Mutational analysis of a three-helix minibinder against the flagellar rod protein FlgB

The most distinctive feature of the site is a pair of neighbouring aspartates on a target helix, an acidic spot beside an otherwise largely greasy surface. The target is FlgB, a flagellar basal body rod protein from Legionella, and the sequence used may represent one domain of it. The binder is a 70-residue minibinder. All structures and all effects of mutation described here were computed from models of the interface; none was measured.

Target sequence: MFEDNTIRLIKLGLDAALMRQTAIAANIANVNTPNYQTVEVIFEQQLANYDQNSNRGSVNFLELQPAIHTGDTAPALDDQIALGIKNATQFRTLIKGLNHKLAIMKMALHGNNQA

Starting binder sequence: MNYTMSSLIRIMEDLADETHSPRTKRRARRIIRKLRRIKRLKKEGSDESRARIRQLALEVNVDIPLIAME

Predicted structure:
Amino acid sequence: MFEDNTIRLIKLGLDAALMRQTAIAANIANVNTPNYQTVEVIFEQQLANYDQNSNRGSVNFLELQPAIHTGDTAPALDDQIALGIKNATQFRTLIKGLNHKLAIMKMALHGNNQA
Amino acid sequence: MNYTMSSLIRIMEDLADETHSPRTKRRARRIIRKLRRIKRLKKEGSDESRARIRQLALEVNVDIPLIAME
């Protein structure tokens, strides 16, 4: 029984986007907190490395997970808001991709029952 | 390269102009108003202004994903 890795990757990307939204909220909430360092979610770089380095089996796809890391700098408010906009755009794109994939699967299931 | 309030305002203005959704247009304009308030408050530099900026930024951060859900 095969799993659809495209849907799995989309779900992981959505998880990363939700985690990043939480991290951004925490960073903004602490913009005036002395010694606070940003929290970052790392996923898209891992996905890019996966796509470039292994197309079949050389990277453990099941271990590809979003991760939270402490950043090197204090929060810059303008940059955190920008990250929020980029993250929301990424989230919307992933939702549209999921809906498109599901629509294609629905059409394939109704192939003899069209019209 | 770091973003500025002015560049963020421009991004949201472009969204408001390009969208066909009245709800998205309204939400984008609300965000723009809050970003403009942040820009003005940043010039003041007081502790009260910094607290208000933080509050406005949290509100913007809540509003932004709502646009993505459309």
């Amino acid at each position: 029984m095969f799993e659809d890795n495209t849907i799995r990757l989309i779900k992981l990307g959505l998880d990363a986007a939700l985690m990043r939204q939480t991290a951004i909220a925490a960073n903004i909430a602490n913009v005036n907190t002395p010694n606070y360092q940003t929290v970052e979610v790392i996923f898209e770089q891992q996905l890019a490395n996966y796509d470039q380095n292994s197309n079949r089996g050389s990277v453990n796809f099941l271990e590809l997970q979003p991760a939270i890391h402490t950043g090197d700098t204090a929060p810059a408010l303008d940059d955190q808001i920008a990250l929020g906009i980029k993250n929301a755009t990424q989230f919307r794109t992933l939702i549209k991709g999921l809906n498109h994939k599901l629509a294609i699967m629905k059409m394939a299931l109704h192939g003899n029952n069209q019209a | 390269m770091n973003y500025t309030m002015s560049s963020l305002i421009r991004i949201m203005e472009d969204l408001a102009d390009e969208t066909h959704s009245p709800r998205t247009k309204r939400r984008a304009r609300r965000i723009i108003r809050k970003l403009r308030r942040i820009k003005r408050l940043k010039k003041e530099g007081s502790d009260e202004s910094r607290a208000r900026i933080r509050q406005l930024a949290l509100e913007v951060n809540v509003d932004i994903p709502l646009i993505a859900m459309e």

The aspartates are the target's Asp78 and Asp79. Around them, the target's helices present Leu77, Ile81, Ala82, Ile85 and Ala88, with Ile28 and Ala29 close by and Phe91 and Arg92 towards one end. The polar residues Gln21 and Asn32 complete the site. In the starting model, the binder's Lys42 formed a salt bridge with the target's Asp78, a pairing of opposite charges. The binder's first helix laid Leu8 and Met12 against the target's Ile81 and Ile85. Its third helix supplied most of the remaining contacts: Leu58 against the target's Ile28 and Ala29, Ile64 against Ile85, and Arg54, whose side chain hydrogen-bonded to the backbone of Ala29. This design was the first incumbent, and each mutant was compared with the best design found up to that point.

The first mutation was alanine 57 to glycine, on the binder's third helix. The alanine had packed its small methyl group against the target's Leu77. The mutant scored above the incumbent and replaced it. Glycine 57 itself only grazed the target's Ile28 and Leu77, but the binder's Met5 and Ile38 now reached Leu77, and its Val60 packed against Ile81. The backbone hydrogen bond from the binder's Asn61 to the target's Gln21 was lost. Removing the methyl group probably let the neighbouring side chains settle closer to the target.

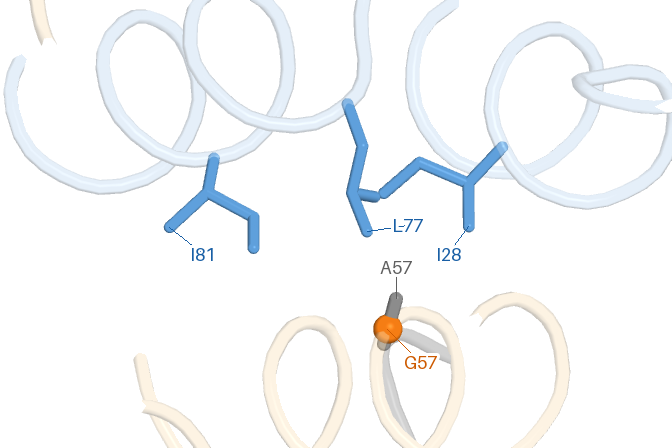
Alanine 57 to glycine, with the old side chain in gray, the new residue in orange and the target's Ile28, Leu77 and Ile81 in blue. Here and below, any dashes link polar atoms that lie close in one sampled model; the description keeps to bonds found in a majority of the models.

The next mutation was leucine 58 to isoleucine. The binder's Leu58 lay one position along from the new glycine and packed against the target's Ile28 and Ala29. The mutant scored level with the incumbent, which was retained. Isoleucine 58 kept its contact with Ala29 but no longer packed on Ile28. The two side chains are equally greasy and of similar size, which may be why the exchange cost so little.

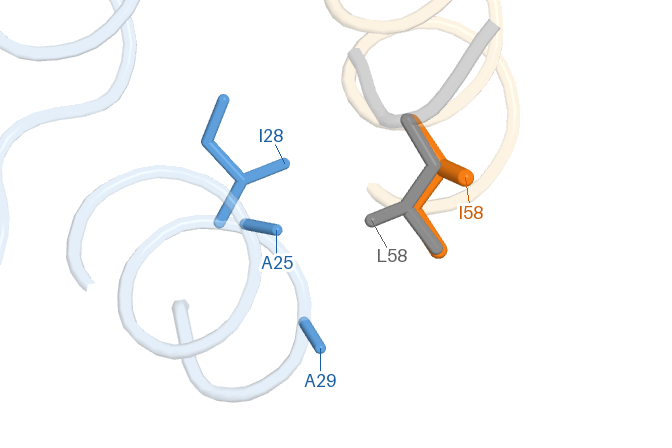
Leucine 58 to isoleucine, beside the target's Ala25, Ile28 and Ala29.

Asparagine 61 to valine followed. In the incumbent, the binder's Asn61 packed against the target's Ile28, near the polar Gln21. This mutant scored far below the incumbent and was set aside. Valine 61 actually touched more of the target, packing on Ile24, Ala25 and Ile28 and hydrogen-bonding to Gln21 through its backbone. Elsewhere, however, the binder's Met5 lost Leu77 and its Val60 lost Ile81. The loss of a polar side chain near Gln21 may have contributed, although the contacts do not prove it.

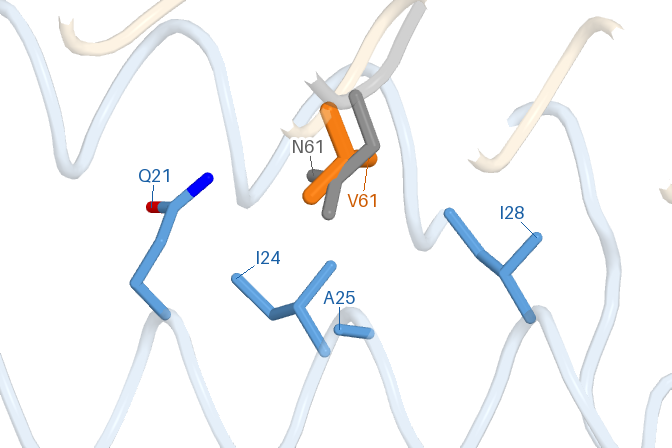
Asparagine 61 to valine, with the target's Gln21, Ile24, Ala25 and Ile28.

Arginine 29 to glutamate reversed a charge on the binder's second helix, at a residue with no steady contact with the target. The mutant scored level with the incumbent, which stayed in place. Glutamate 29 made no steady contact either. The binder's Asn61 regained its backbone hydrogen bond to the target's Gln21, while Met5 lost its packing on Leu77. A position this far from the target probably has little direct influence on the interface.

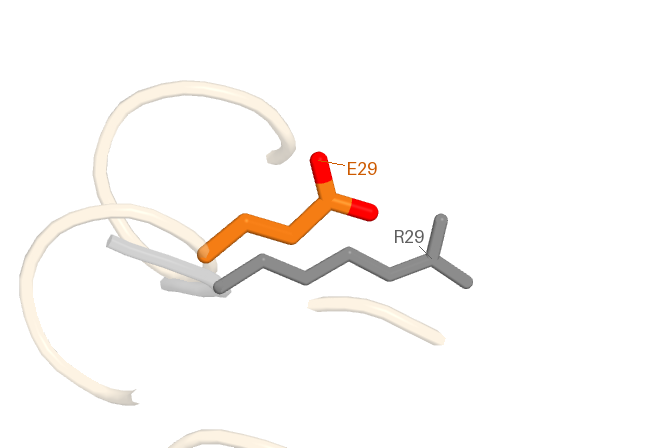
Arginine 29 to glutamate, where no target residue is close enough to be drawn.

Alanine 68 to asparagine changed a residue near the end of the binder's third helix, where the alanine packed against the target's Ala88. The mutant scored about the same as the incumbent and did not displace it. Asparagine 68 gave up Ala88 and came only lightly against the target's Arg92. The small contact made by the alanine was evidently not decisive in the model.

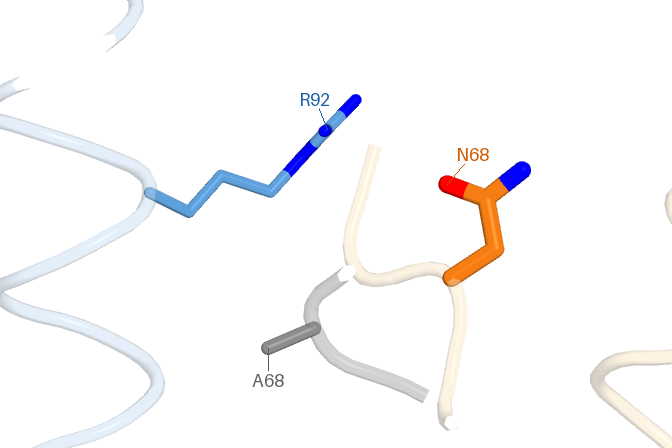
Alanine 68 to asparagine, with the old binder laid onto the new pose and the target's Arg92 shown.

Glycine 57 to isoleucine placed a bulky, branched side chain where the incumbent had none. The glycine had just grazed the target's Ile28 and Leu77. The mutant scored far below the incumbent, which was kept. The modelling no longer settled on a trustworthy placement of the binder, so its individual contacts cannot be interpreted. Crowding is the likely cause, since this position had already gained from losing a single methyl group.

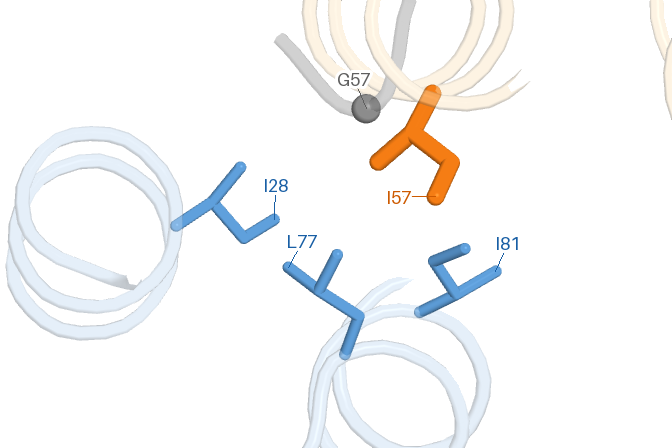
Glycine 57 to isoleucine, near the target's Ile28, Leu77 and Ile81.

Leucine 58 to phenylalanine returned to the residue that packed on the target's Ile28 and Ala29, this time with an aromatic ring. The mutant scored below the incumbent and was not carried forward. Phenylalanine 58 made only slight contact with the target's Ala25 and Ile28, and the packing on Ala29 was gone. The ring was probably too large for a place that had accepted leucine and isoleucine equally well.

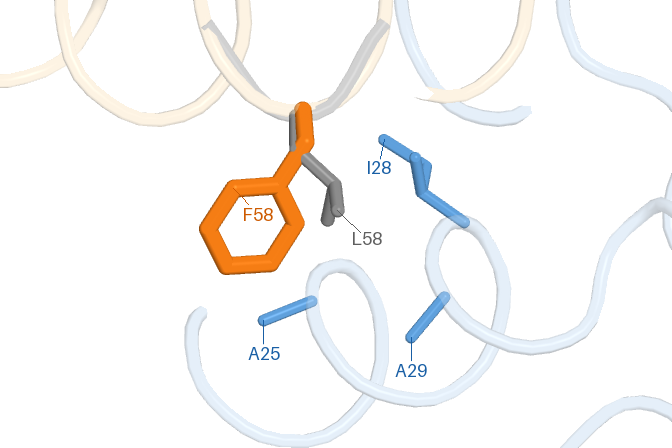
Leucine 58 to phenylalanine, with the target's Ala25, Ile28 and Ala29.

Glutamate 70 to aspartate shortened the acidic side chain at the binder's last residue, which touched the target's Arg92 only lightly. The mutant scored level with the incumbent, and the design was unchanged. Aspartate 70 made the same light contact. The negative charge was preserved, and so little contact was at stake that a small effect is unsurprising.

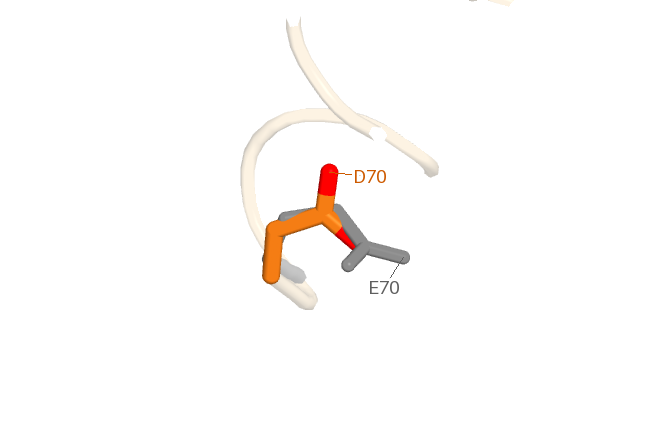
Glutamate 70 to aspartate, where no target residue is close enough to be drawn.

Threonine 4 to glutamine lengthened a polar side chain in the binder's opening loop, where the threonine lightly touched the target's Asp78. The mutant matched the incumbent without improving on it, so the incumbent stood. Glutamine 4 also met Asp78 only in passing, and the binder's Met5 lost its packing on Leu77. The added length brought no firmer contact, which probably explains the lack of gain.

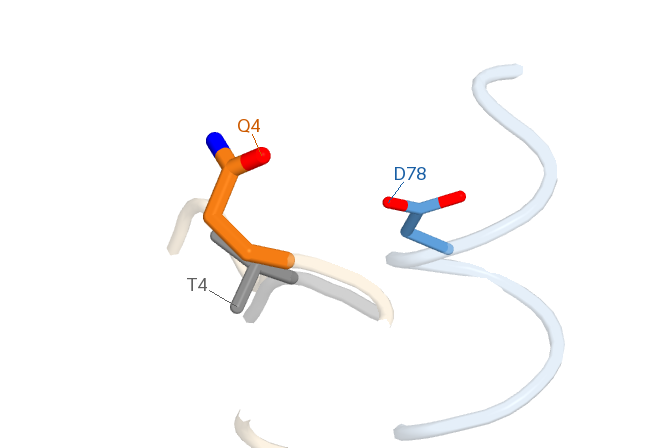
Threonine 4 to glutamine, beside the target's Asp78.

Arginine 50 to lysine exchanged one positively charged residue for another at the binder's third helix. The arginine had contacted the target's Asn32 through a backbone hydrogen bond. The mutant scored about the same as the incumbent, which remained the reference. Lysine 50 made the same bond. Because the backbone makes this contact, the identity of the side chain probably matters little.

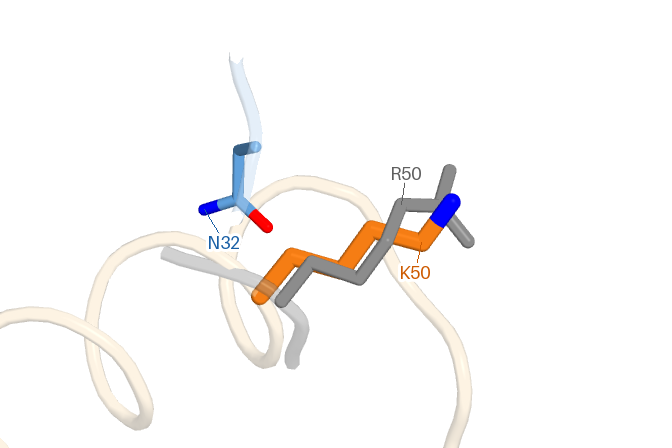
Arginine 50 to lysine, with the target's Asn32.

Asparagine 61 to methionine offered a long, flexible, greasy side chain in place of the asparagine that packed on the target's Ile28. The mutant scored below the incumbent and was dropped. Methionine 61 packed on the target's Ile24, Ile28 and Gly84, and its backbone hydrogen-bonded to Gln21. As with valine, wider contact did not bring a better result. Losing the polar side chain remains a plausible explanation, but the contacts alone do not settle it.

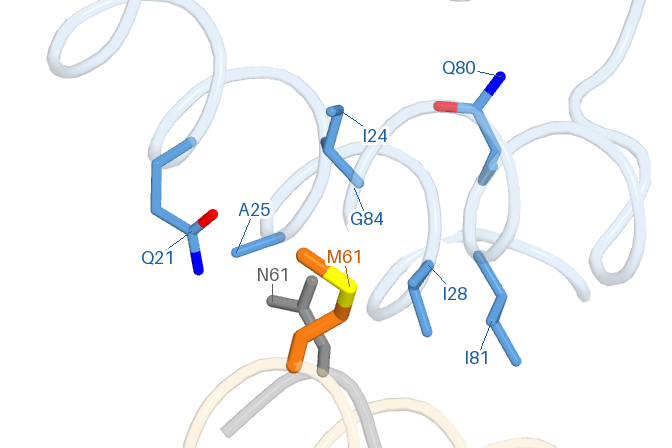
Asparagine 61 to methionine, with the target's Gln21, Ile24, Ala25, Ile28, Gln80, Ile81 and Gly84.

Arginine 50 to alanine removed nearly all of the side chain from the binder residue whose backbone bonded to the target's Asn32. The mutant scored level with the incumbent, and nothing was carried forward. Alanine 50 kept the backbone hydrogen bond. Together with the lysine mutant, this suggests that neither the charge nor the length of the side chain was needed here.

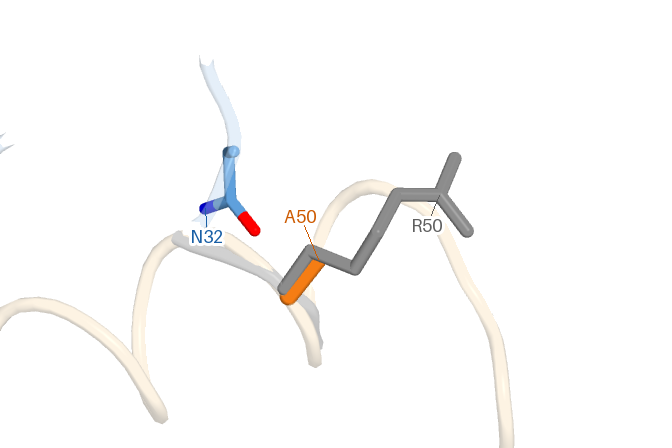
Arginine 50 to alanine, beside the target's Asn32.

Alanine 51 to tyrosine set a large aromatic residue next door, where the alanine had only a marginal contact with the target's Asn32. The mutant scored about the same as the incumbent, which was retained. Tyrosine 51 touched Asn32 no more firmly, although the binder's Asn61 regained its backbone hydrogen bond to the target's Gln21. The extra bulk seems to have found no useful surface to cover.

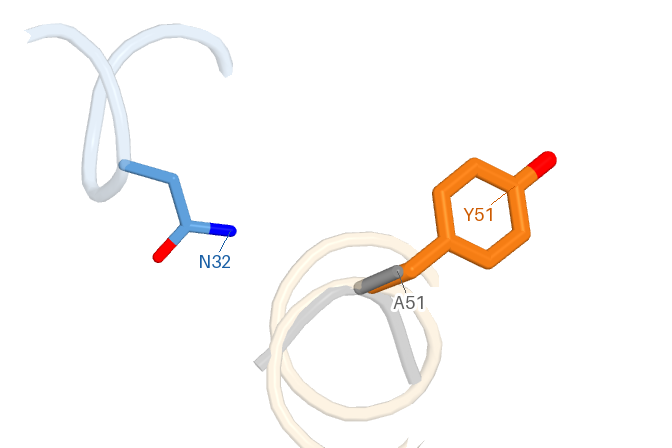
Alanine 51 to tyrosine, with the target's Asn32.

Isoleucine 67 to tyrosine altered a residue near the end of the third helix that lightly touched the target's Arg92. The mutant scored level with the incumbent and did not replace it. Tyrosine 67 had no steady contact with the target. Elsewhere, the binder's Arg50 packed on Asn32 and Asn61 regained its backbone bond to Gln21, while Met5 lost Leu77. Since the original side chain contributed so little, its replacement probably had little to disturb.

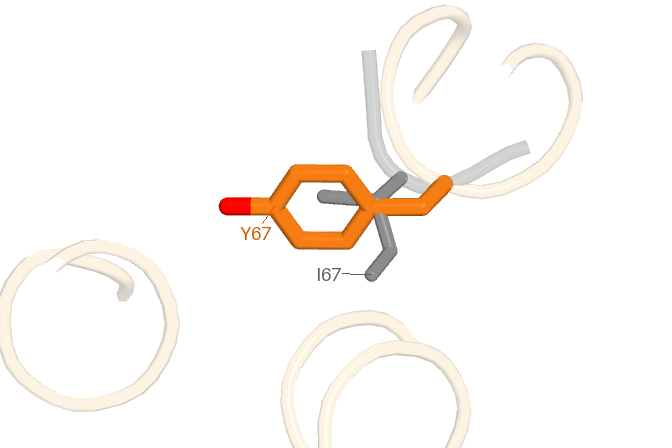
Isoleucine 67 to tyrosine, where no target residue is close enough to be drawn.

Glutamate 70 to glycine removed the side chain, and with it the negative charge, from the binder's last residue, which lay lightly against the target's Arg92. The mutant scored about the same as the incumbent, so the glutamate stayed. Glycine 70 made a similarly faint contact. An acidic group might be expected to suit an arginine, but here it seems to have been too loosely engaged to matter.

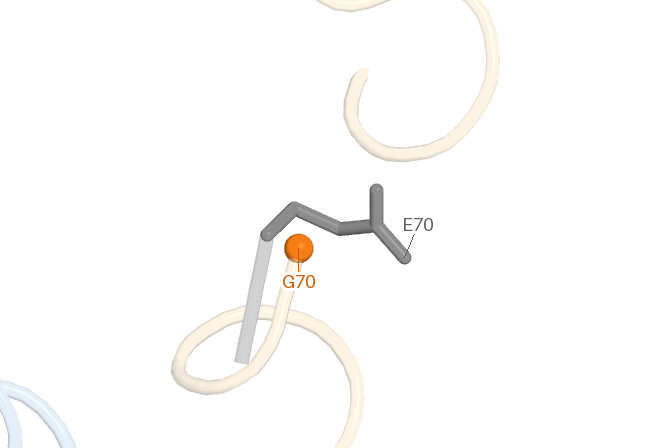
Glutamate 70 to glycine, where no target residue is close enough to be drawn.

Isoleucine 64 to methionine changed a residue in the middle of the contact surface, where the isoleucine packed on the target's Ile85. The mutant scored far below the incumbent and was rejected. Methionine 64 still packed on Ile85, and the binder's Leu58 gained Ala25, but Met5 lost Leu77 and Val60 lost Ile81. The longer, more flexible side chain may have fitted the space less well, though the retained contact with Ile85 leaves the size of the drop largely unexplained.

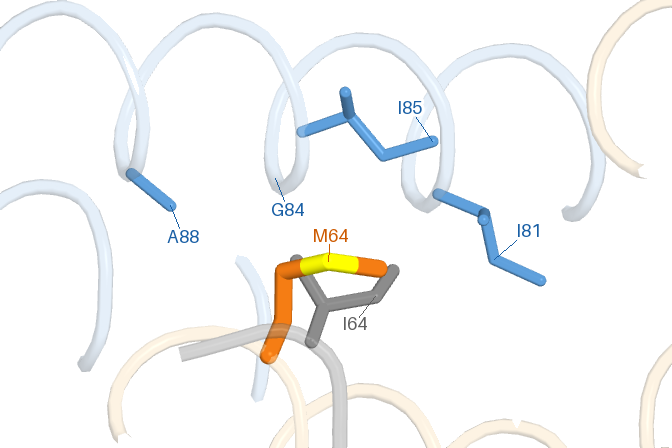
Isoleucine 64 to methionine, with the target's Ile81, Gly84, Ile85 and Ala88.

Proline 65 to glutamine was made at the neighbouring position. In the incumbent, the binder's Pro65 only skimmed the target's Gln21 and Ala88. The mutant scored above the incumbent and took its place. Glutamine 65 packed on Gln21, and the backbone of the binder's Ile67 formed a hydrogen bond to the target's Arg92. The longer side chain probably reached Gln21 more effectively than the compact proline.

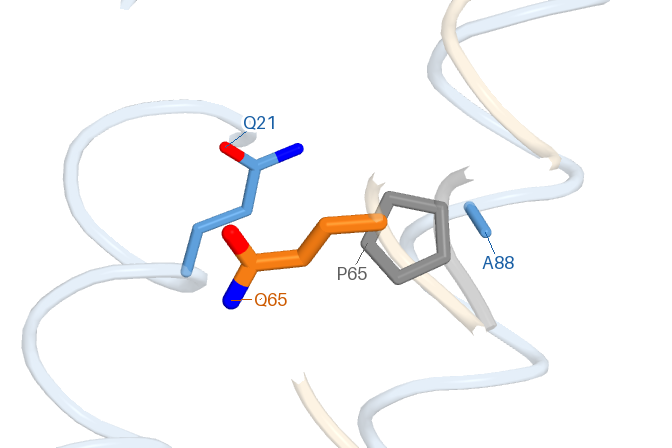
Proline 65 to glutamine, beside the target's Gln21 and Ala88.

Alanine 68 to glycine was then tested in this new incumbent, where the alanine packed on the target's Ala88. The mutant scored level with the incumbent, which was kept. Glycine 68 lay loosely near Ala88, Phe91 and Arg92, and the backbone bond from the binder's Ile67 to Arg92 disappeared. Neither the methyl group nor that hydrogen bond therefore appeared essential to the predicted result.

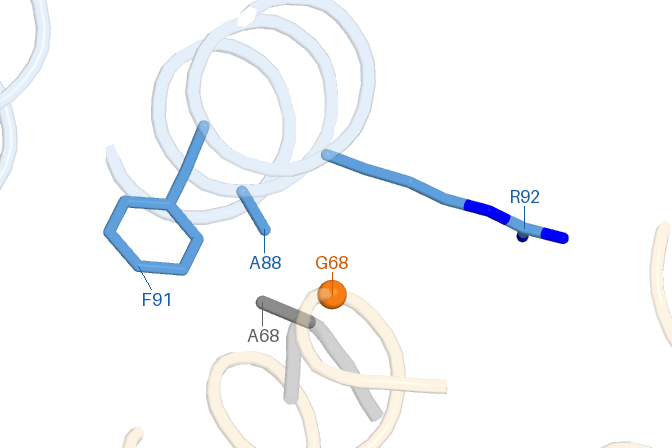
Alanine 68 to glycine, with the target's Ala88, Phe91 and Arg92.

Glutamine 65 to phenylalanine replaced the new polar side chain, which packed on the target's Gln21, with an aromatic one. The mutant scored about the same as the incumbent and did not supplant it. Phenylalanine 65 packed on the target's Leu18, Gln21, Ala88 and Phe91. The binder's Ile11 took up packing on Ile85 as Met12 gave it up, and Asn61 regained its backbone bond to Gln21. Both glutamine and phenylalanine reached Gln21, so reach may matter more here than polarity.

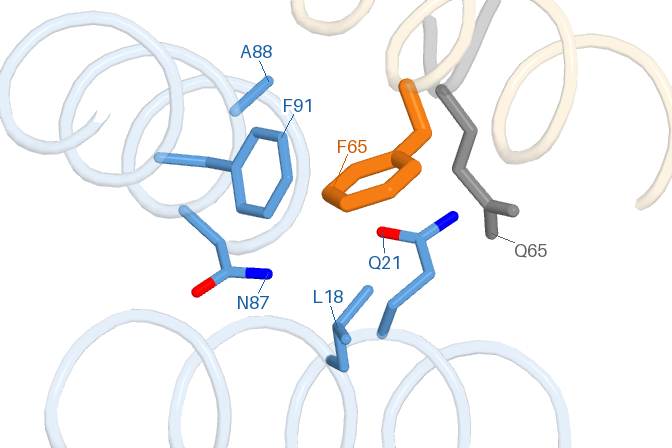
Glutamine 65 to phenylalanine, with the target's Leu18, Gln21, Asn87, Ala88 and Phe91.

The best design overall was therefore the one carrying both alanine 57 to glycine and proline 65 to glutamine. It scored far above the starting design, and its interface was modelled with confidence.

Final binder sequence: MNYTMSSLIRIMEDLADETHSPRTKRRARRIIRKLRRIKRLKKEGSDESRARIRQLGLEVNVDIQLIAME

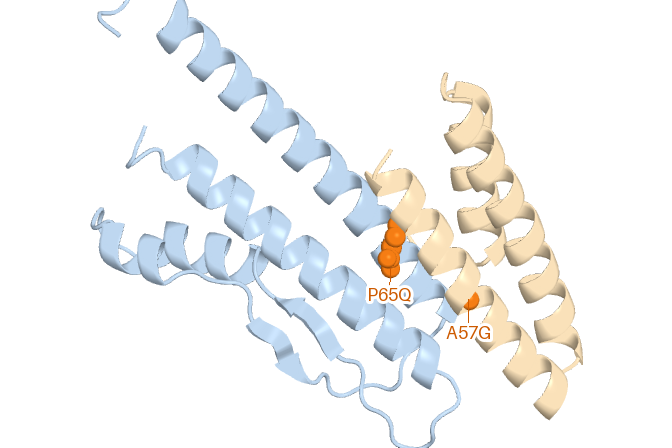
The whole final complex, with the target in pale blue, the binder in pale orange and the side chains that differ from the start as orange spheres.

Taken together, the predictions favor a binder that lays a close-fitting, mostly greasy face against the target's Leu77, Ile81 and Ile85, with its third helix also covering Ile28 and Ala29. Position 57 of the binder should be as small as possible: glycine was preferred to alanine, and isoleucine was strongly disfavored. Position 58 wants a medium-sized aliphatic side chain, either leucine or isoleucine, rather than phenylalanine. At position 64, isoleucine was much preferred to methionine, even though both touched Ile85. Position 61 is best left as asparagine, since valine and methionine both scored lower despite touching more of the target. More contact was not, by itself, a sign of a better design.

At position 65, a side chain long enough to pack on the target's Gln21 was favored over proline, and glutamine and phenylalanine served equally well. Positions 4, 29, 50, 51, 67, 68 and 70 tolerated the changes tried, so they offer freedom to adjust other properties but little predicted gain. At position 50, it was the backbone that met Asn32. The salt bridge from the binder's Lys42 to Asp78 and the hydrogen bond from its Arg54 to the backbone of Ala29 were present in both the starting and final models. Neither residue was mutated, so their importance remains untested, but keeping a positive charge opposite Asp78 is sensible chemistry. The main things to avoid are bulk at position 57, an aromatic ring at position 58 and the exchange of well-fitted residues for larger or greasier ones merely to gain contact.